How does a small helical protein get a grip on a surface where oily side chains lie among charges and exposed backbone groups? Covering hydrocarbon is generally favorable, but any polar group that loses its water needs a new partner. That is the problem posed by this largely helical site on a Petrotogaceae methyltransferase.

The target sequence is: MKNYVSDKKDYLLNNLDLKGNENILDLTFGLGSEALLIASQLTDGKLIGLEGAFPIYFVVKESINYYPYKIKWLKEAAKKIEIKNANYKRFIRKQKDKSYDIIYCDPMFENPVFESSALNPLRRFAVYETLEAIDIEEMKRVAKDKVIIKAHVKDSIWDKYKFDKIDGSKNSGVFYGVIYLK

The starting design, a 64-residue minibinder with two helices, is: EEGVTKEQFEKAFAQLLENLKELYKKVEGKEKLSPKEFREFYKEYREVFYKFIREIIRLEKKNA

A model of the two together, with the target as the first chain:
Amino acid sequence: MKNYVSDKKDYLLNNLDLKGNENILDLTFGLGSEALLIASQLTDGKLIGLEGAFPIYFVVKESINYYPYKIKWLKEAAKKIEIKNANYKRFIRKQKDKSYDIIYCDPMFENPVFESSALNPLRRFAVYETLEAIDIEEMKRVAKDKVIIKAHVKDSIWDKYKFDKIDGSKNSGVFYGVIYLK
Amino acid sequence: EEGVTKEQFEKAFAQLLENLKELYKKVEGKEKLSPKEFREFYKEYREVFYKFIREIIRLEKKNA
């Protein structure tokens, strides 16, 4: 299986192209692992993560708060993250125009078509809502620089919506759609 | 609906925290992980949480 490399070949980080001072909204926080990777690249920036499923939100938030770890970079990354229990569709409609630099969305956690519940028990608790055109328009309204949407290569969103760049690994089947906002 | 008791949840959560502690020990001496190293760590991180979630589900069924 193709790995994501340590240099410039991590597809998420490459397409984020972080300077370190970005204000990032992660609409689909989940367990926070991707958010922690992103936050580890920040210096002055912040990440707000949304998780709609309260049990998941609570456990993850308490886990991050309970363990002040001896791992400096992880502790520093966690300090840049704020987690909110929120439905991202409702949350983003309340945000002002251009109030975040980058918006990230991974609707795969909220679309069970591509993952078995036996492999991902989080689906039991997931707040599932299909990604719609209005959601993408709200993301574009709120983002200053770019919107990044993660999806499986076979997802219908690649045909349904227009992206400036679609980048990913055919081997893993994970692709990132990028919309630049200038 | 009937969920898990507070005692059941606290015991399961304590086990989650212990499993996370053991996982974090594997990277404790490193100043930074490469993105590849982080994603490998992330696979184990997910499994720790999946164990917790499966235990909660098992307890819910037991109580039902």
């Amino acid at each position: 299986m193709k790995n994501y490399v340590s240099d410039k070949k991590d597809y998420l980080l490459n397409n984020l192209d972080l300077k370190g001072n970005e204000n990032i909204l992660d609409l689909t926080f989940g367990l926070g692992s991707e958010a922690l990777l992103i936050a580890s690249q920040l210096t002055d920036g912040k990440l707000i993560g949304l998780e709609g499923a309260f049990p998941i939100y609570f456990v993850v938030k308490e886990s991050i708060n309970y363990y002040p770890y001896k791992i400096k970079w992880l502790k520093e990354a966690a300090k840049k993250i704020e987690i909110k229990n929120a439905n991202y569709k409702r949350f983003i409609r309340k945000q002002k125009d251009k109030s975040y630099d980058i918006i990230y969305c991974d609707p795969m956690f909220e679309n069970p078509v591509f993952e078995s519940s036996a492999l991902n028990p989080l689906r039991r608790f997931a707040v599932y809502e299909t990604l719609e055109a209005i959601d993408i328009e709200e993301m574009k309204r709120v983002a200053k620089d770019k919107v990044i949407i993660k999806a499986h290569v076979k997802d219908s969103i690649w045909d349904k919506y227009k992206f400036d760049k679609i980048d990913g690994s055919k081997n893993s089947g994970v692709f990132y759609g990028v919309i630049y906002l200038k | 609906e009937e969920g898990v008791t507070k005692e059941q949840f606290e015991k399961a959560f304590a086990q989650l925290l212990e499993n996370l502690k053991e996982l974090y020990k594997k990277v404790e001496g490193k100043e930074k992980l490469s993105p590849k190293e982080f994603r490998e760590f992330y696979k184990e991180y997910r499994e720790v949480f999946y164990k917790f979630i499966r235990e909660i589900i098992r307890l819910e069924k037991k109580n039902a």

Each mutant is compared with the parent, meaning the best design so far. All structures and binding outcomes here are computer predictions rather than measurements.

## R54K

Can lysine stand in for arginine at position 54, on the binder's second helix? The replacement is predicted to be harmless, but brings no gain, so the parent stays. R54 hydrogen-bonds to the backbone of target A118 and rests against target P121. The lysine's placement is uncertain, but the result suggests that the arginine is not essential.

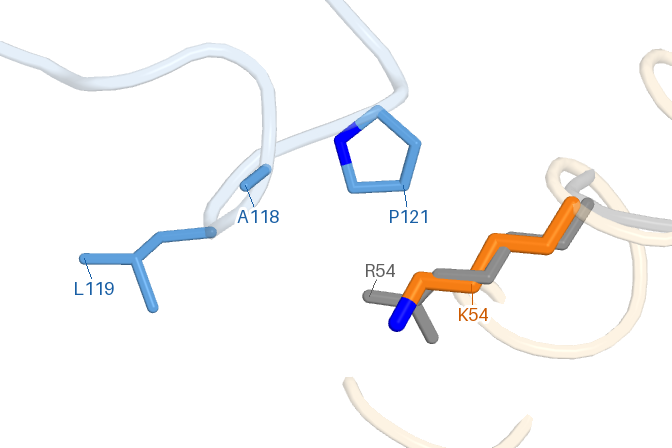
R54K beside target A118, L119 and P121, with the old side chain in gray, the new one in orange and target residues in blue. Here and below, any dashes link polar atoms that lie close in one sampled model; the description keeps to bonds found in a majority of the models.

## Y42L

What happens when Y42L trades a ring on the second helix for a smaller, branched side chain? The modelled interaction gets stronger. Tyrosine lies against target S33, whereas leucine also reaches target L36 and L37, probably fitting this aliphatic patch better. Elsewhere, binder F9, F38 and F41 pick up target V59, S40 and L74 respectively, while binder P35 loses target D10. This mutant becomes the parent.

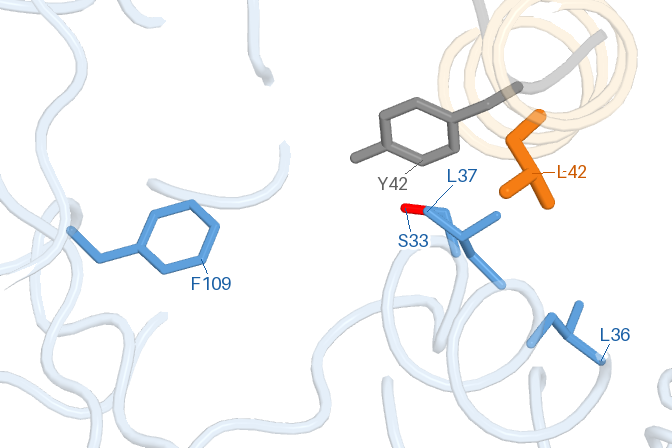
Y42L with target S33, L36, L37 and F109.

## I53F

Is there room farther along the helix for the ring that I53F introduces? Yes, and the modelled interaction gets much stronger. Isoleucine touches target P121, L122 and F125. Phenylalanine keeps these and extends to target P55, I56 and V59, apparently filling a hydrophobic pocket between two stretches of the chain. Binder R54 also gains a hydrogen bond to the backbone of target L119, and binder I56 meets target F125. I53F is carried forward.

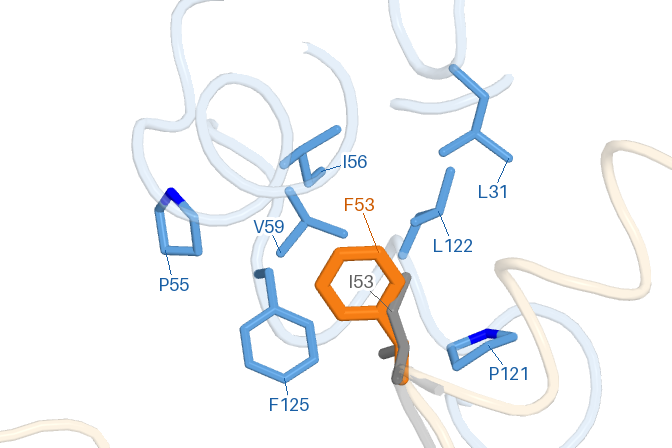
I53F among target L31, P55, I56, V59, P121, L122 and F125.

## I56L

Does moving a side-chain branch, as in the binder's I56L, matter? Predicted binding is about the same. Both isomers lean on target F125, which seems indifferent to the change in shape. The parent keeps isoleucine.

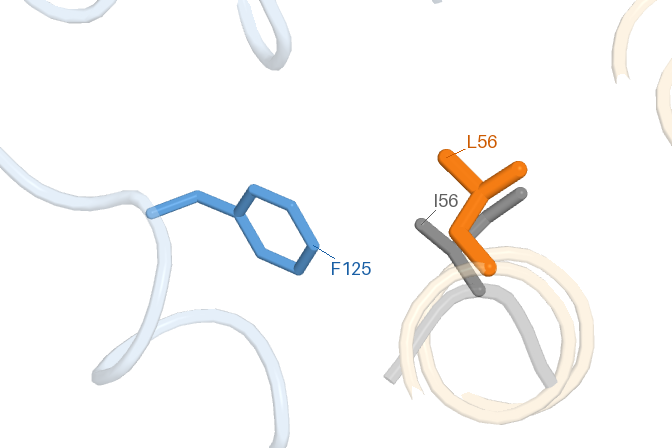
I56L next to target F125.

## F41R

How does the second helix take a new charge, F41R? This replacement is predicted to be harmful. Phenylalanine sits against target W73 and L74, but arginine finds no lasting partner, and neighboring binder L42 loses touch with target L36. A flexible, charged side chain is probably poor cover for this nonpolar patch, and F41 stays.

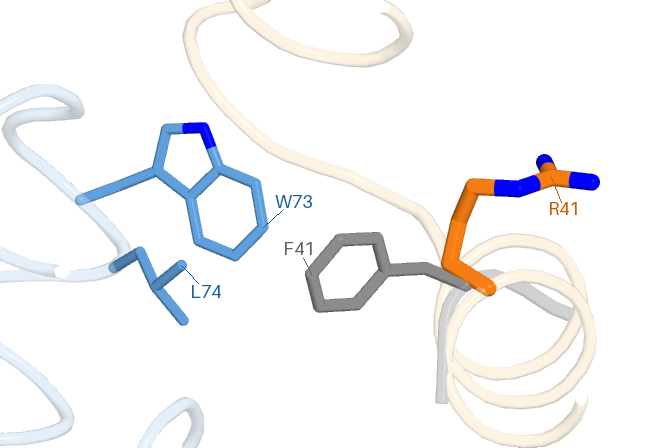
F41R with target W73 and L74.

## R39Y/F53I

What does R39Y/F53I do, adding one ring and removing another? The modelled interaction gets far weaker, and the pair is dropped. R39 forms a salt bridge with target D10 and touches target L37, while tyrosine holds no consistent contact. Isoleucine at 53 falls short of target P55, I56 and V59. Other contacts go too, including a hydrogen bond from the backbone of binder K30 to target W73. Given the earlier I53F result, the reversal probably explains much of the loss, but the share due to R39Y cannot be separated.

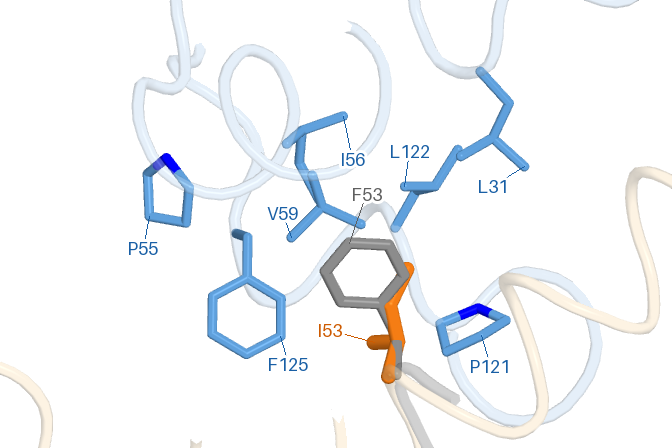
F53I among target L31, P55, I56, V59, P121, L122 and F125.

## E28D

Does shortening an acid in the binder's connecting loop, E28D, make a difference? The modelled interaction hardly changes, so E28 remains. Although it forms a salt bridge with target K70 in the starting design, in this parent it only grazes target I71. Aspartate is similarly aloof, just brushing target K70 and I71.

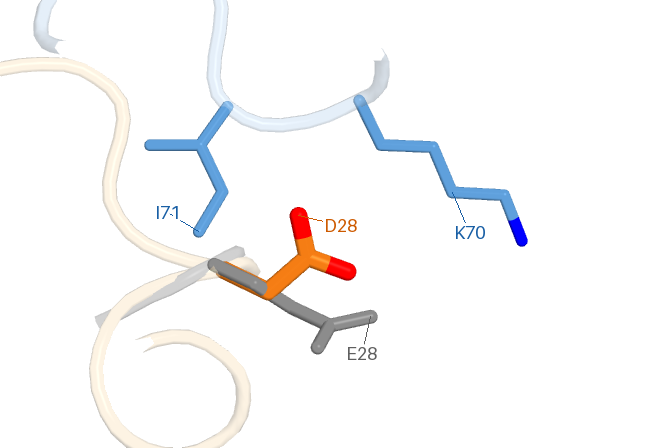
E28D near target K70 and I71.

## K30H/R54F

What if two positive side chains give way to rings in K30H/R54F? Together they are predicted to be neutral, and neither is kept. Binder position 30 hydrogen-bonds to target W73 through its backbone, which histidine also supplies. At 54, phenylalanine gives up hydrogen bonds to the backbone of target A118 and L119, but lies against L119 and P121. The nonpolar contact may offset the lost bonds.

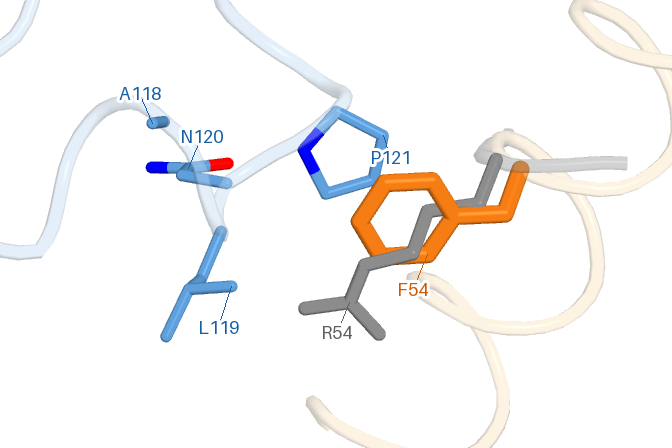
R54F with target A118, L119, N120 and P121.

## Y45R

Can arginine take the place of tyrosine in Y45R, on the second helix? The replacement is predicted to be helpful and joins the parent. Tyrosine rests on target L31 and L36. Arginine keeps the L36 contact and donates a hydrogen bond to the L31 backbone, so its hydrocarbon stem and polar tip both seem to find a use. Binder Y50 also gains a hydrogen bond to target N120, although binder R46 lets go of target S33, and binder F49 of target S63.

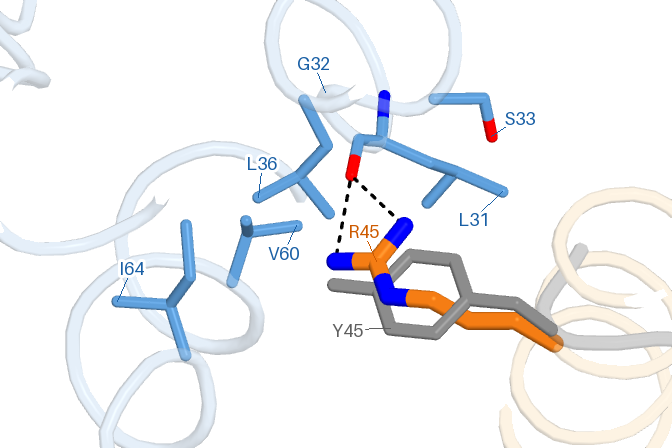
Y45R with target L31, G32, S33, L36, V60 and I64.

## I56M

Would a longer, more flexible side chain, I56M, change things for the binder? Predicted binding stays level, and the parent is unchanged. Methionine only skims target F125, where isoleucine sits closely, and binder R39 loses some contact with target D10. Together with I56L, this suggests a tolerant position.

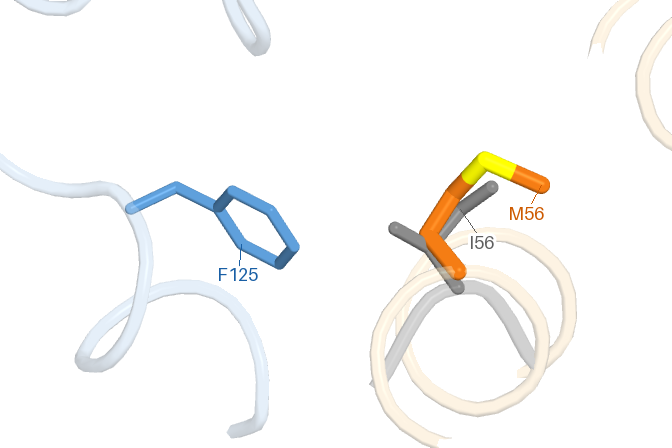
I56M beside target F125.

## Y24R

How does a tyrosine-to-arginine replacement fare on the first helix, as Y24R? Here the modelled interaction gets weaker, so tyrosine stays. Its ring covers target I71 and L74. Arginine keeps I71, touches target Y67 and hydrogen-bonds to the backbone of target Y66, but leaves L74, while binder F41 loses target W73. The new bond apparently does not repay the lost hydrophobic contact.

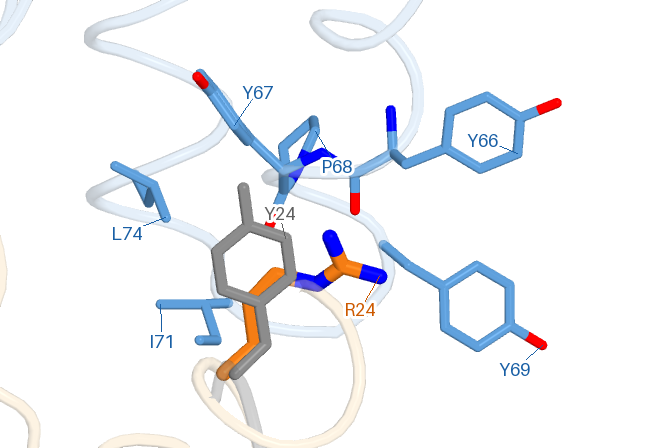
Y24R with target Y66, Y67, P68, Y69, I71 and L74.

## F9Y/L33R

What comes of F9Y/L33R, which adds a hydroxyl to the first helix and a charge to the loop? The pair is predicted to be harmful and is set aside. F9 nestles against target F58 and V59, which tyrosine scarcely reaches, and binder F13 loses V59 as well. Arginine at 33 still touches target W73, as leucine does, while binder R39 loses a salt bridge to target E34. Looser packing around V59 is a plausible cause, but neither replacement is tested alone.

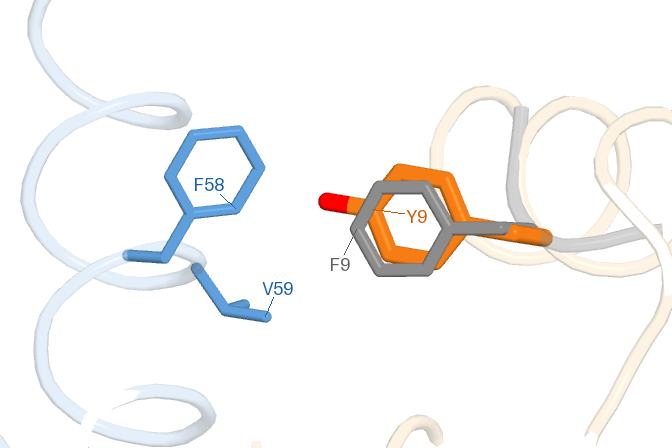
F9Y beside target F58 and V59.

## E1M/P35I

What about E1M/P35I, at the binder's N-terminus and the start of its second helix? The modelled interaction gets stronger, and both pass into the parent. Glutamate only brushes target F54 and F58, whereas methionine settles on target P55. Isoleucine keeps proline's contact with target L13 and adds target V5 and D10. Binder R39 meanwhile loses its packing against D10 and its salt bridge to target E34. Extra nonpolar coverage may explain the gain, though it could come from either position or both.

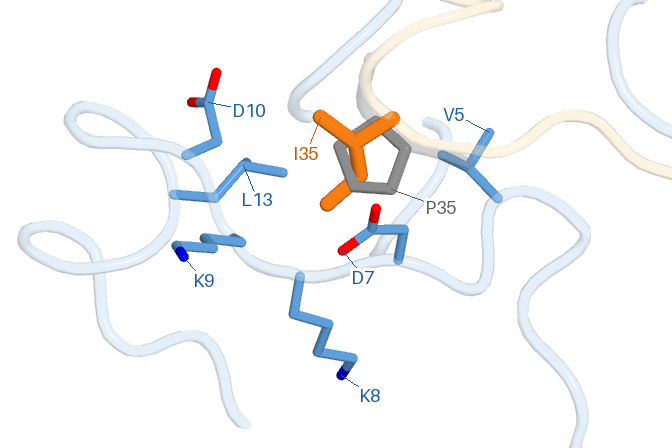
P35I with target V5, D7, K8, K9, D10 and L13.

## K21R

Does the choice of positive side chain matter on the first helix, in K21R? The swap is predicted to make little difference, so lysine remains. It lies along target Y67, and arginine shifts to target Y66. One tyrosine neighbor seems about as good as the other.

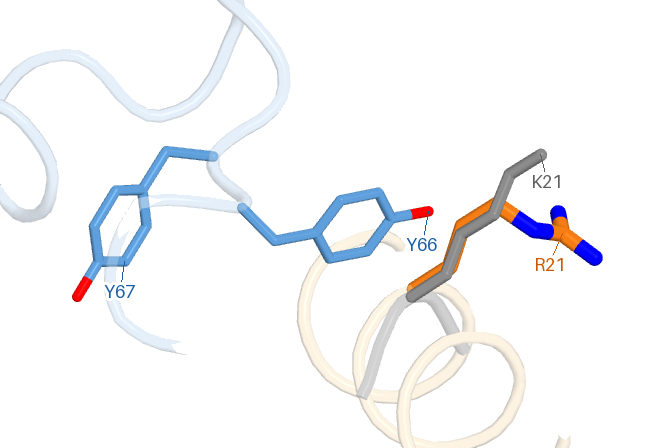
K21R with target Y66 and Y67.

## R39Q

Can a neutral amide do arginine's job in R39Q? Predicted binding weakens, and the parent stands. Arginine forms a salt bridge with target D10 and touches target L37, while glutamine offers just a hydrogen bond to D10. Binder I35 also loses D10, and binder F53 loses target P55. Both charge and reach probably count here.

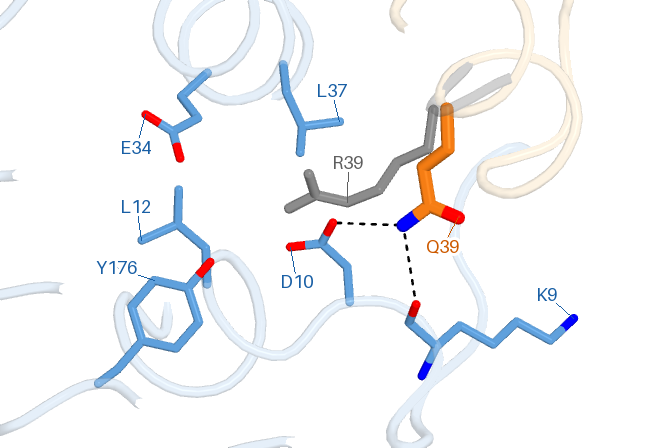
R39Q with target K9, D10, L12, E34, L37 and Y176.

## What this target wants

The best design carries E1M/P35I/Y42L/Y45R/I53F, and its confidently modelled interaction is far stronger than that of the start.

Its sequence is: MEGVTKEQFEKAFAQLLENLKELYKKVEGKEKLSIKEFREFLKERREVFYKFFREIIRLEKKNA

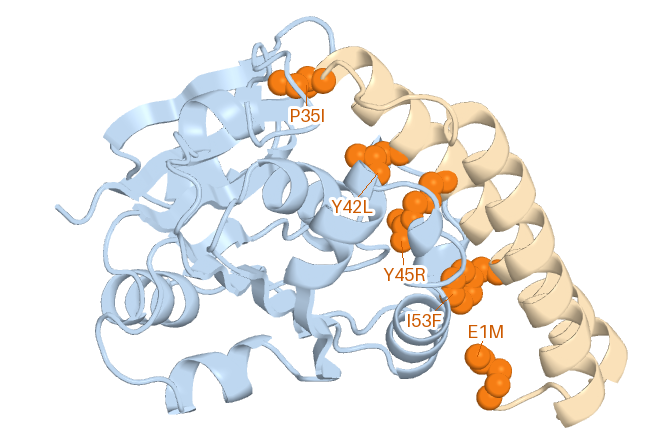
The final complex, with the target in pale blue, the binder in pale orange and side chains that differ from the start as orange spheres.

The predictions favor a well-fitted hydrophobic face. The clearest preference is for phenylalanine at binder position 53, spanning the pocket from target V59 to F125, while position 42 does better with leucine than tyrosine. Binder Y24 and F41 supply rings for the patch formed by target I71, W73 and L74. Binder M1 and I35 are favored as a pair, as are F9 and L33. Binder F13, F38, F49 and Y50 also line the interface, though no mutant tests them.

Charge is favored where it has a partner and nonpolar contact is preserved: binder R39 at target D10, and binder R45 at the backbone of target L31. Binder positions 21, 28, 30, 54 and 56 tolerate the replacements tried. The predictions advise against shrinking F53 to isoleucine, neutralizing R39, or putting arginine in place of the rings at 24 and 41.